# Design review: a minibinder against the DUF3347 domain-containing protein from Arenibacter

Target sequence: MKSLKMSIAGMLLLVVSFTNAQSVDAKAEAILSDYFSLKDALVGDGAKVAAQSGTKLVASLKAFEMSSYTKEQQEELTDIFEDAIEHAEHISESAIDHQREHFKILSKDITDMVAITGTKSTLYEQFCPMYDKGSVWLSTSMEVRNPYYGSGMLKCGKVQKTIQ

Starting binder sequence: LIARIRELAREKDLLIERLMALINELDAREASGDDSKANRRRMAQLEGQIEEVMDTIRTVYREIKKLVGQLDAESEKAHGAEHPVNFMAALQ

Predicted structure:
């Protein structure tokens, strides 16, 4: 009898664990889509397309809605987005070398956003040790295509973390 | 000149493959939970090897950029500034 009651309590804990799954945030997905367009432009050494993608990313960042998040999450997202918008604006106005400098910091901001908002699809955090003492980016693919070097060192990197 | 650039690019790609392999071994050792002195010593050796390979890659990459710049300058002299030779295609 006691072991059966313990089993019922254990099953309730498992149910609570399943109900904590994150839902899809359409505005966060729009931000991710614009971030990936920017990443792909830098992979292709395309400063003009990267600047255009930066402009679109600024718009999707500004369109984000925080009302469904907790007060603490809203404080974190506010700080994240203020920083991300600044860097995306610089990308929209800069040549490729400065775009890549800002992209490193922007990639950290988008990673921090995803940790709060979740993501619809599996993402891969990738890492190259050669750029600026080590730099990360997010991708929807395990294939390494480096946005910091583009054609110069396209295969410099590895998947360091999977985000589901 | 083009032949030399191709040789250095091939060397750079092989060094990058070695770099990633060294990093993968270091990461596997970090994830193993092995806190022995032998494992810590080997991880320190891997860190040193990684730094050496990275320095070599930087040197090779710098030399490639130097030779590419020389090729561009020679192309401008031969063809004028408006029609530079596309030597990135020559690396194909």
């Amino acid at each position: 009898m006691k072991s059966l009651k313990m089993s019922i309590a254990g099953m309730l804990l498992l149910v609570v664990s399943f109900t904590n799954a994150q839902s899809v945030d359409a505005k966060a997905e729009a931000i991710l889509s614009d971030y990936f367009s920017l990443k792909d432009a830098l992979v292709g050494d395309g400063a003009k397309v990267a600047a255009q993608s930066g402009t679109k990313l600024v718009a999707s960042l500004k369109a984000f809605e925080m009302s469904s998040y907790t007060k603490e999450q809203q404080e974190e997202l506010t700080d994240i987005f203020e920083d991300a918008i600044e860097h995306a604006e610089h990308i929209s106005e800069s040549a490729i070398d400065h775009q890549r400098e800002h992209f490193k910091i922007l990639s950290k901001d988008i990673t921090d956003m995803v940790a709060i908002t979740g993501t619809k699809s599996t993402l891969y955090e990738q890492f190259c040790p050669m750029y600026d003492k080590g730099s990360v980016w997010l991708s929807t693919s395990m294939e390494v295509r480096n946005p910091y070097y583009g054609s110069g060192m396209l295969k410099c990197g590895k998947v360091q973390k999977t985000i589901q | 000149l083009i032949a030399r650039i191709r040789e250095l690019a091939r060397e750079k790609d092989l060094l990058i493959e070695r770099l990633m392999a060294l990093i993968n071994e270091l990461d596997a050792r970090e994830a193993s939970g092995d806190d022995s002195k032998a494992n810590r010593r080997r991880m320190a050796q891997l860190e040193g090897q990684i730094e050496e390979v990275m320095d070599t890659i930087r040197t090779v990459y710098r030399e490639i950029k130097k030779l590419v710049g020389q090729l561009d300058a020679e192309s401008e002299k031969a063809h004028g500034a408006e029609h530079p030779v596309n030597f990135m295609a020559a690396l194909q």

Every structure and every binding effect described here was computed, not measured.

## 1. Leucine 19 to tryptophan, asparagine 24 to tyrosine

This variant changed two helix 1 residues of the binder, leucine 19 to tryptophan and asparagine 24 to tyrosine. It was predicted to bind far more weakly than the baseline, the starting design. Leu19 had packed against the target's Pro129 and Met130; Trp19 kept Pro129, reached Cys156 and lost Met130. Asn24 had hydrogen-bonded to the target's Lys158, while Tyr24 held nothing steadily. Nearby, Ile16 lost Cys156, and Met20 and Ile23 lost Pro129. The larger aromatic side chains probably disturbed a close-fitting nonpolar patch, though the two changes cannot be separated. The baseline stayed as it was.

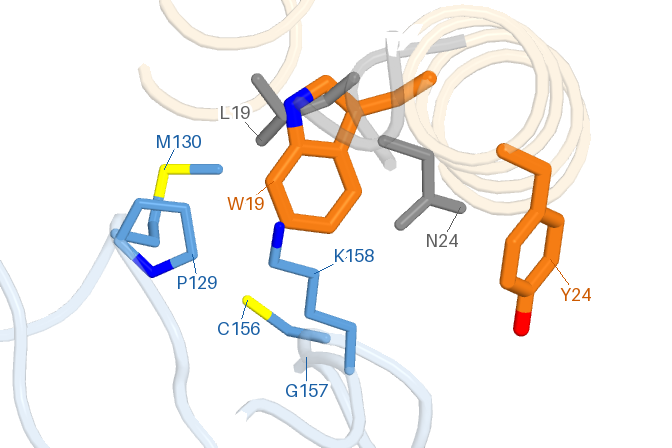
Close-up of leucine 19 to tryptophan and asparagine 24 to tyrosine, with old side chains gray, new ones orange and target residues, including Pro129, Met130 and Lys158, blue. Here and below, any dashes link polar atoms that lie close in one sampled model; some don't hold up in repeat predictions, and the text doesn't count them.

## 2. Lysine 12 to proline, methionine 54 to leucine

Here lysine 12 in helix 1 became proline and methionine 54 in helix 2 became leucine. Computed binding went down by a large margin. In the baseline, the Lys12 side chain hydrogen-bonded to the backbone of the target's Gly152, and Met54 packed on Pro129 and Met130. The variant's placement on the target was too uncertain for its new contacts to be read. Proline is a likely culprit, since it disrupts helices and has no charged side chain to replace lysine's, but the leucine change was not tested separately. Neither change was kept.

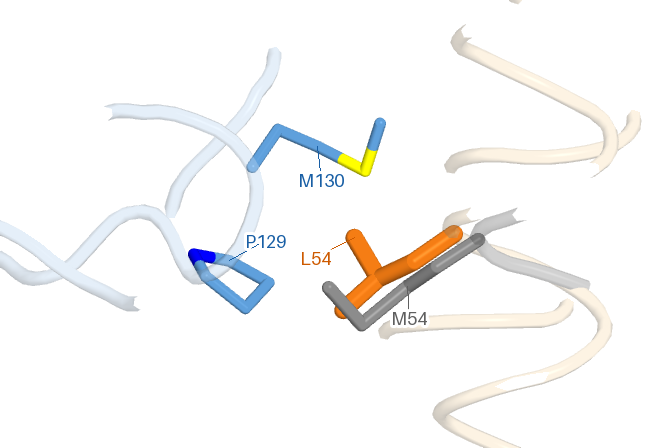
Close-up of methionine 54 to leucine, with the variant laid onto the earlier design's pose, near the target's Pro129 and Met130.

## 3. Isoleucine 16 to leucine, leucine 19 to tyrosine

Two helix 1 changes were made together: isoleucine 16 to leucine and leucine 19 to tyrosine. The variant came out far behind in the prediction. Ile16 had packed on the target's Met153 and Cys156, and Leu19 on Pro129 and Met130. Again, the modelled complex was not reliable enough to say what the replacements touched. Tyrosine brings a polar hydroxyl and more bulk to a nonpolar contact, which may have hurt; how much the milder leucine change contributed is unknown. The starting design remained the baseline.

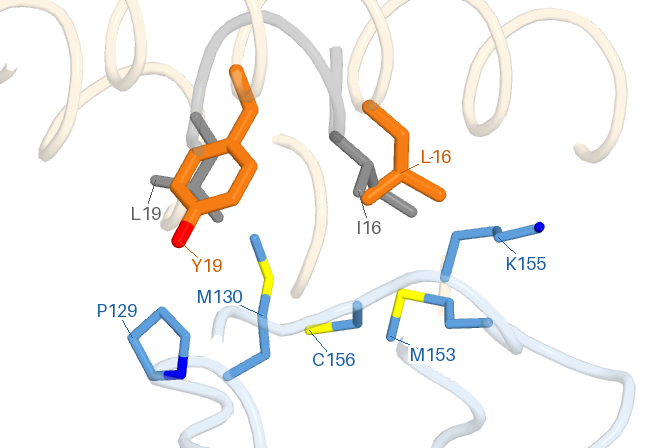
Close-up of isoleucine 16 to leucine and leucine 19 to tyrosine, near the target's Pro129, Met130, Met153 and Cys156.

## 4. Arginine 58 to lysine, tyrosine 61 to serine

In helix 2, arginine 58 became lysine and tyrosine 61 became serine. This was expected to be a weaker binder, by a plain margin. Arg58 had sat at the edge of contact with the target's Met130, and Lys58 packed there more firmly. Tyr61, however, had packed on Tyr149, Gly152 and Met153, whereas Ser61 made no steady contact with the target. Serine is probably too small to replace the broad aromatic surface of tyrosine. The baseline was unchanged.

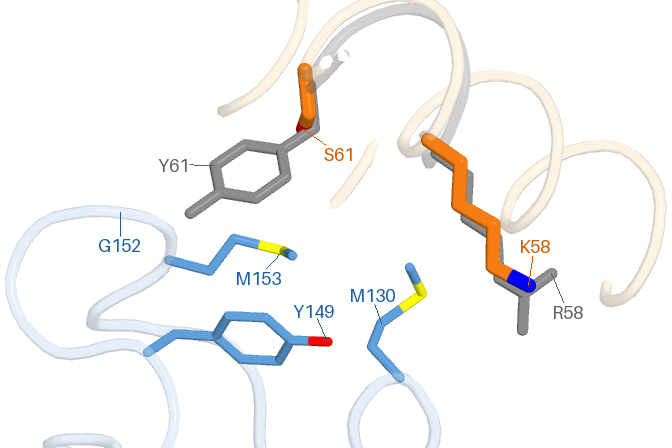
Close-up of arginine 58 to lysine and tyrosine 61 to serine, near the target's Met130, Tyr149, Gly152 and Met153.

## 5. Isoleucine 16 to phenylalanine, methionine 54 to tyrosine

This variant put aromatics at two nonpolar positions, with isoleucine 16 to phenylalanine in helix 1 and methionine 54 to tyrosine in helix 2. Predicted binding was much weaker. Phe16 kept the target's Cys156 but exchanged Met153 for Lys155; Tyr54 kept Met130 but lost Pro129. Elsewhere, Lys12 lost its hydrogen bond to the Gly152 backbone, and Met20 traded Gly157 for Lys158. The added bulk may have shifted the binder from its earlier fit, although the pair does not show which change mattered more. Both were dropped.

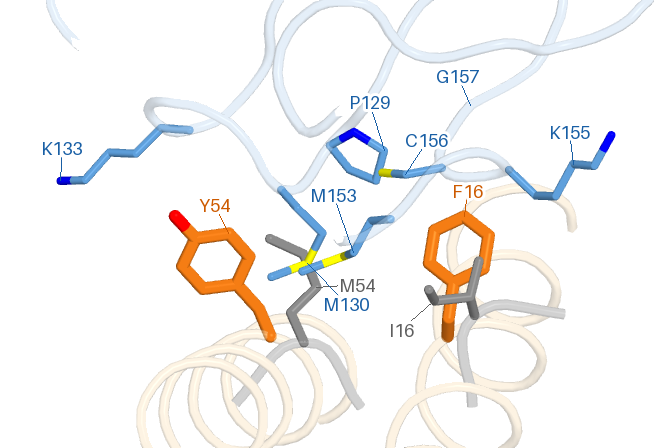
Close-up of isoleucine 16 to phenylalanine and methionine 54 to tyrosine, near the target's Pro129, Met130, Met153, Lys155 and Cys156.

## 6. Lysine 12 to arginine

A single change, lysine 12 to arginine in helix 1, came out ahead in the prediction by a plain margin. Arg12 kept the side-chain hydrogen bond to the backbone of the target's Gly152, and Met20 additionally packed on Lys158. Arginine retains lysine's positive charge while offering a larger group with more hydrogen-bonding capacity, which may explain the gain. Arg12 was carried forward, making this variant the new baseline.

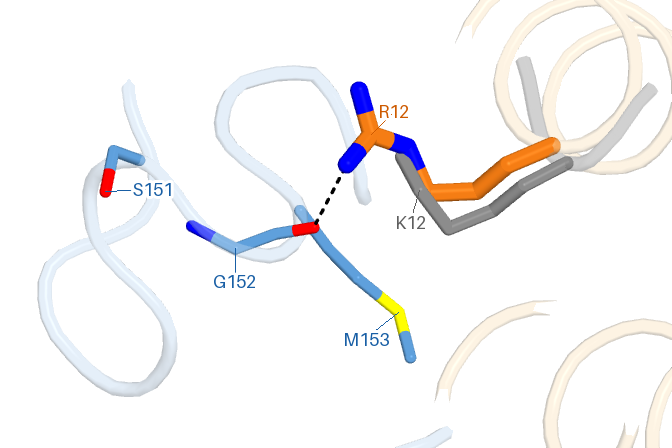
Close-up of lysine 12 to arginine, near the target's Ser151, Gly152 and Met153.

## 7. Asparagine 24 to aspartate, arginine 58 to lysine

On the Arg12 baseline, asparagine 24 in helix 1 became aspartate and arginine 58 in helix 2 became lysine. Predicted binding was about the same. Asp24 replaced a hydrogen bond to the target's Lys158 with a salt bridge, and Lys58 packed on Met130, which Arg58 had only skirted. Opposite charges suit the Lys158 contact, but the binder's Asp27 already paired with that lysine, so a second acid may have added little. Neither change was carried forward.

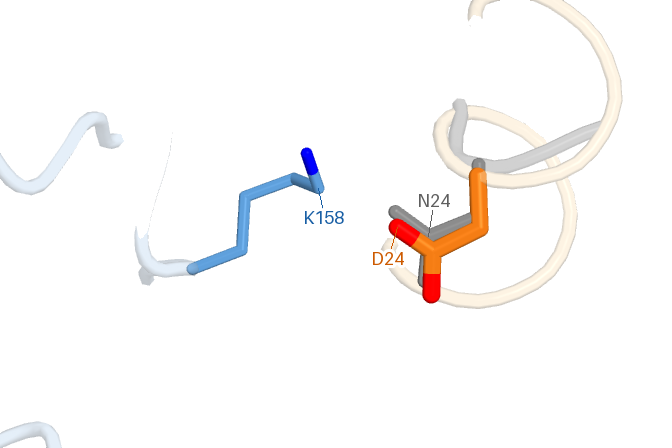
Close-up of asparagine 24 to aspartate, near the target's Lys158.

## 8. Methionine 20 to glutamate

Changing methionine 20 in helix 1 to glutamate made computed binding go down plainly. Met20 had packed on the target's Pro129, Gly157 and Lys158; Glu20 held on to Lys158 alone. The negative charge could favor the lysine, but a charged side chain is a poor substitute for methionine against nonpolar Pro129, and that loss probably outweighed any benefit. Met20 stayed in the baseline.

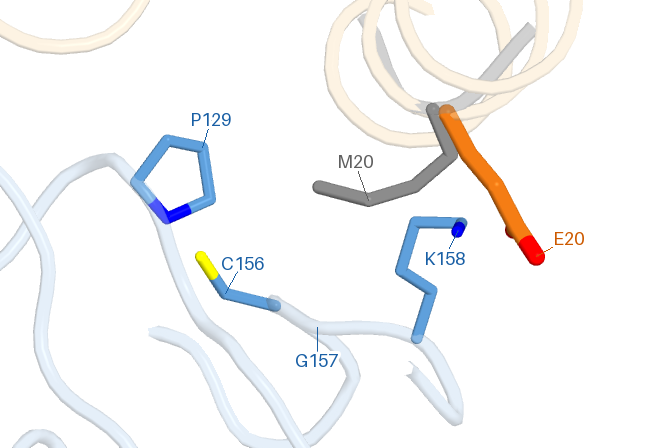
Close-up of methionine 20 to glutamate, near the target's Pro129, Cys156, Gly157 and Lys158.

## 9. Arginine 58 to lysine

Tested alone, arginine 58 to lysine in helix 2 left predicted binding essentially level with the baseline. Lys58 packed on the target's Met130 more firmly than Arg58 had. Both residues are long and positively charged, so the exchange was chemically modest, and the extra packing apparently counted for little. Arg58 was retained.

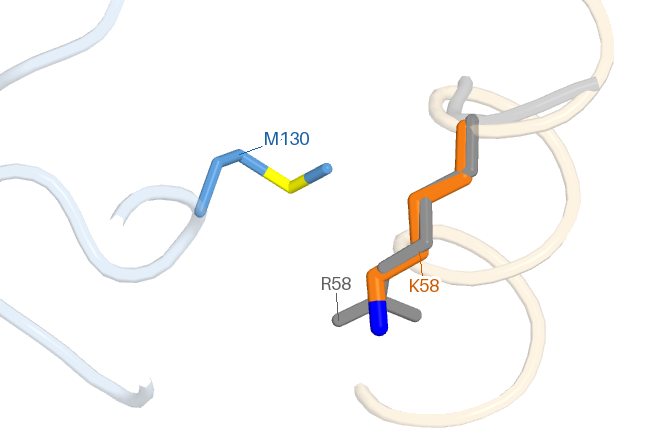
Close-up of arginine 58 to lysine, near the target's Met130.

## 10. Arginine 58 to lysine, glutamate 82 to glycine

This variant combined arginine 58 to lysine with glutamate 82 to glycine in a binder loop. The prediction again showed no clear difference. Lys58 packed on the target's Met130, while position 82 had no steady target contact before or after. Removing a charge there probably mattered little because it lay outside the contact surface. The baseline kept both original residues.

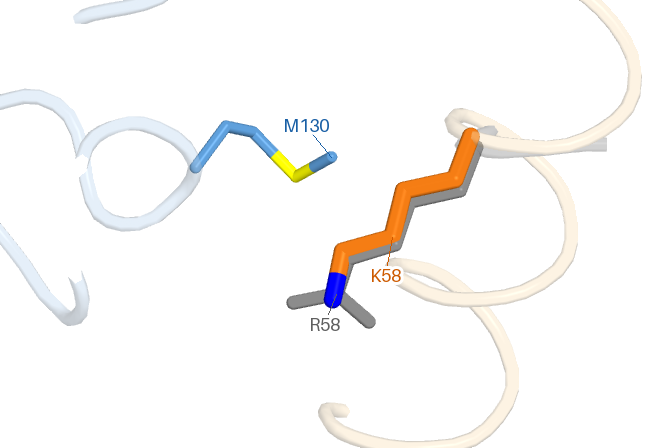
Close-up of arginine 58 to lysine, near the target's Met130.

## 11. Glutamine 49 to glutamate

Glutamine 49 to glutamate, in helix 2, was expected to bind about as well as the baseline. Neither side chain steadily touched the target. The added negative charge therefore had no evident partner across the interface, consistent with the flat result. Gln49 was kept.

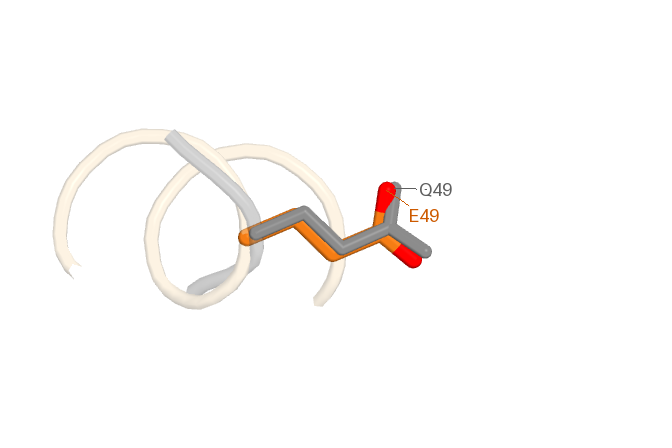
Close-up of glutamine 49 to glutamate, with no target residue close enough to be drawn.

## 12. Asparagine 24 to aspartate

On its own, asparagine 24 to aspartate in helix 1 brought no clear change in predicted binding. The hydrogen bond to the target's Lys158 became a salt bridge. Charge pairing is reasonable here, but Asn24 already made a polar contact and Asp27 already supplied a negative charge, which may be why the gain was negligible. The baseline still carried Asn24.

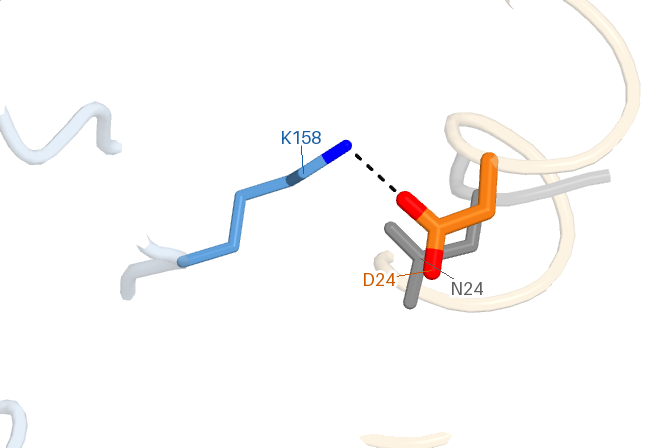
Close-up of asparagine 24 to aspartate, near the target's Lys158.

## 13. Alanine 9 to methionine, asparagine 24 to aspartate

Two helix 1 changes, alanine 9 to methionine and asparagine 24 to aspartate, gave a plainly stronger computed binder. Asp24 formed the salt bridge to the target's Lys158, whereas position 9 made no steady target contact with either residue. In a binder loop, Asn86 gained a hydrogen bond to the target's Asp45. Because aspartate 24 alone had been neutral on this same baseline, the advantage seems to depend on Met9, alone or in combination; the contacts do not show how. Both changes were carried forward, alongside Arg12, in the new baseline.

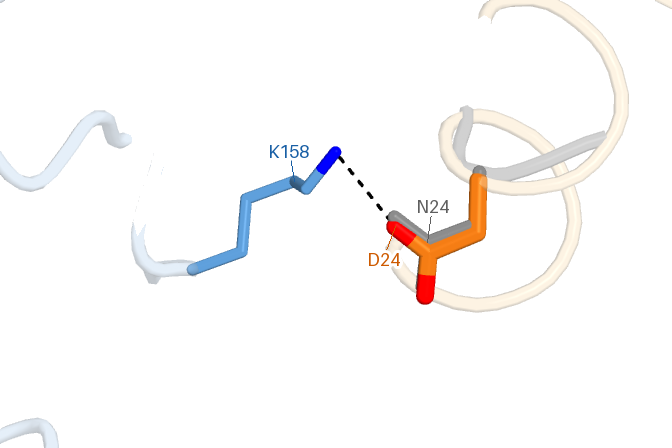
Close-up of asparagine 24 to aspartate, near the target's Lys158.

## 14. Isoleucine 16 to tyrosine, alanine 89 to serine

Isoleucine 16 in helix 1 became tyrosine, and alanine 89 in helix 3 became serine. The variant fell far behind in the prediction. Tyr16 kept the target's Met153 and Cys156 and added Lys155, including a hydrogen bond to its backbone. Arg58 also gained packing and a backbone hydrogen bond at Met130. Yet Leu19 lost Pro129, and Met20 lost both Pro129 and Gly157. Ala89 had only grazed Asp45 and Ser151; Ser89 grazed Ser151 alone. Tyrosine's bulk may have cost more in neighboring nonpolar contacts than its own new ones returned, though the serine change was not isolated. Neither was kept.

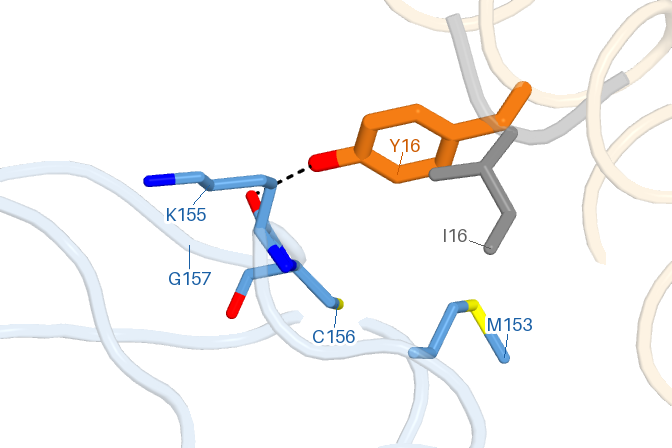
Close-up of isoleucine 16 to tyrosine, near the target's Met153, Lys155, Cys156 and Gly157.

## 15. Asparagine 86 to tyrosine

Asparagine 86 to tyrosine, in a binder loop, was predicted to weaken binding plainly. Asn86 had hydrogen-bonded to the target's Asp45; Tyr86 made no steady contact. Losing a compact polar partner for that acidic residue is the likeliest explanation. Asn86 stayed.

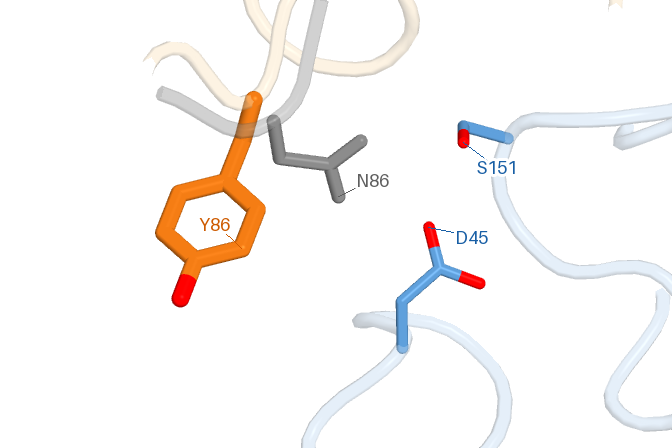
Close-up of asparagine 86 to tyrosine, near the target's Asp45 and Ser151.

## The final design

The best design was the variant with Met9, Arg12 and Asp24, predicted to bind far more strongly than the starting design.

Final binder sequence: LIARIRELMRERDLLIERLMALIDELDAREASGDDSKANRRRMAQLEGQIEEVMDTIRTVYREIKKLVGQLDAESEKAHGAEHPVNFMAALQ

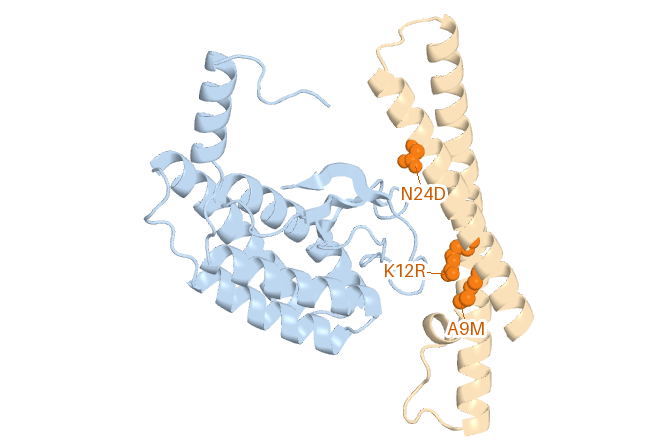
The whole final complex, with the target pale blue, the binder pale orange and the side chains that differ from the start shown as orange spheres.

## What this target wants from a binder

The predictions favor a nonpolar core on helices 1 and 2. Ile16, Leu19, Met20, Ile23, Met54 and Ile57 cover the target's Pro129, Met130, Met153 and Cys156, with Met20 also reaching Gly157 and Lys158. Keep Ile16: leucine, phenylalanine and tyrosine there all appeared in much weaker variants, though always beside another change. Aromatics at 19 and 54 carry the same warning and the same doubt. Avoid glutamate at 20, which fared worse alone. At 61, a broad aromatic is favored: the serine variant was weaker, and its companion change, lysine 58, was neutral when tested alone.

Around this core, polar contacts need matching partners. Position 12 favors a long, positively charged side chain, arginine over lysine, to reach the backbone at Gly152. Lys158 suits acids at 24 and 27, although asparagine at 24 was predicted to do about as well. Asn86 is worth keeping opposite Asp45. Met9 is worth keeping too, but its benefit remains unexplained and was never tested alone. Changes at 49, 58 and 82 offered no clear predicted gain.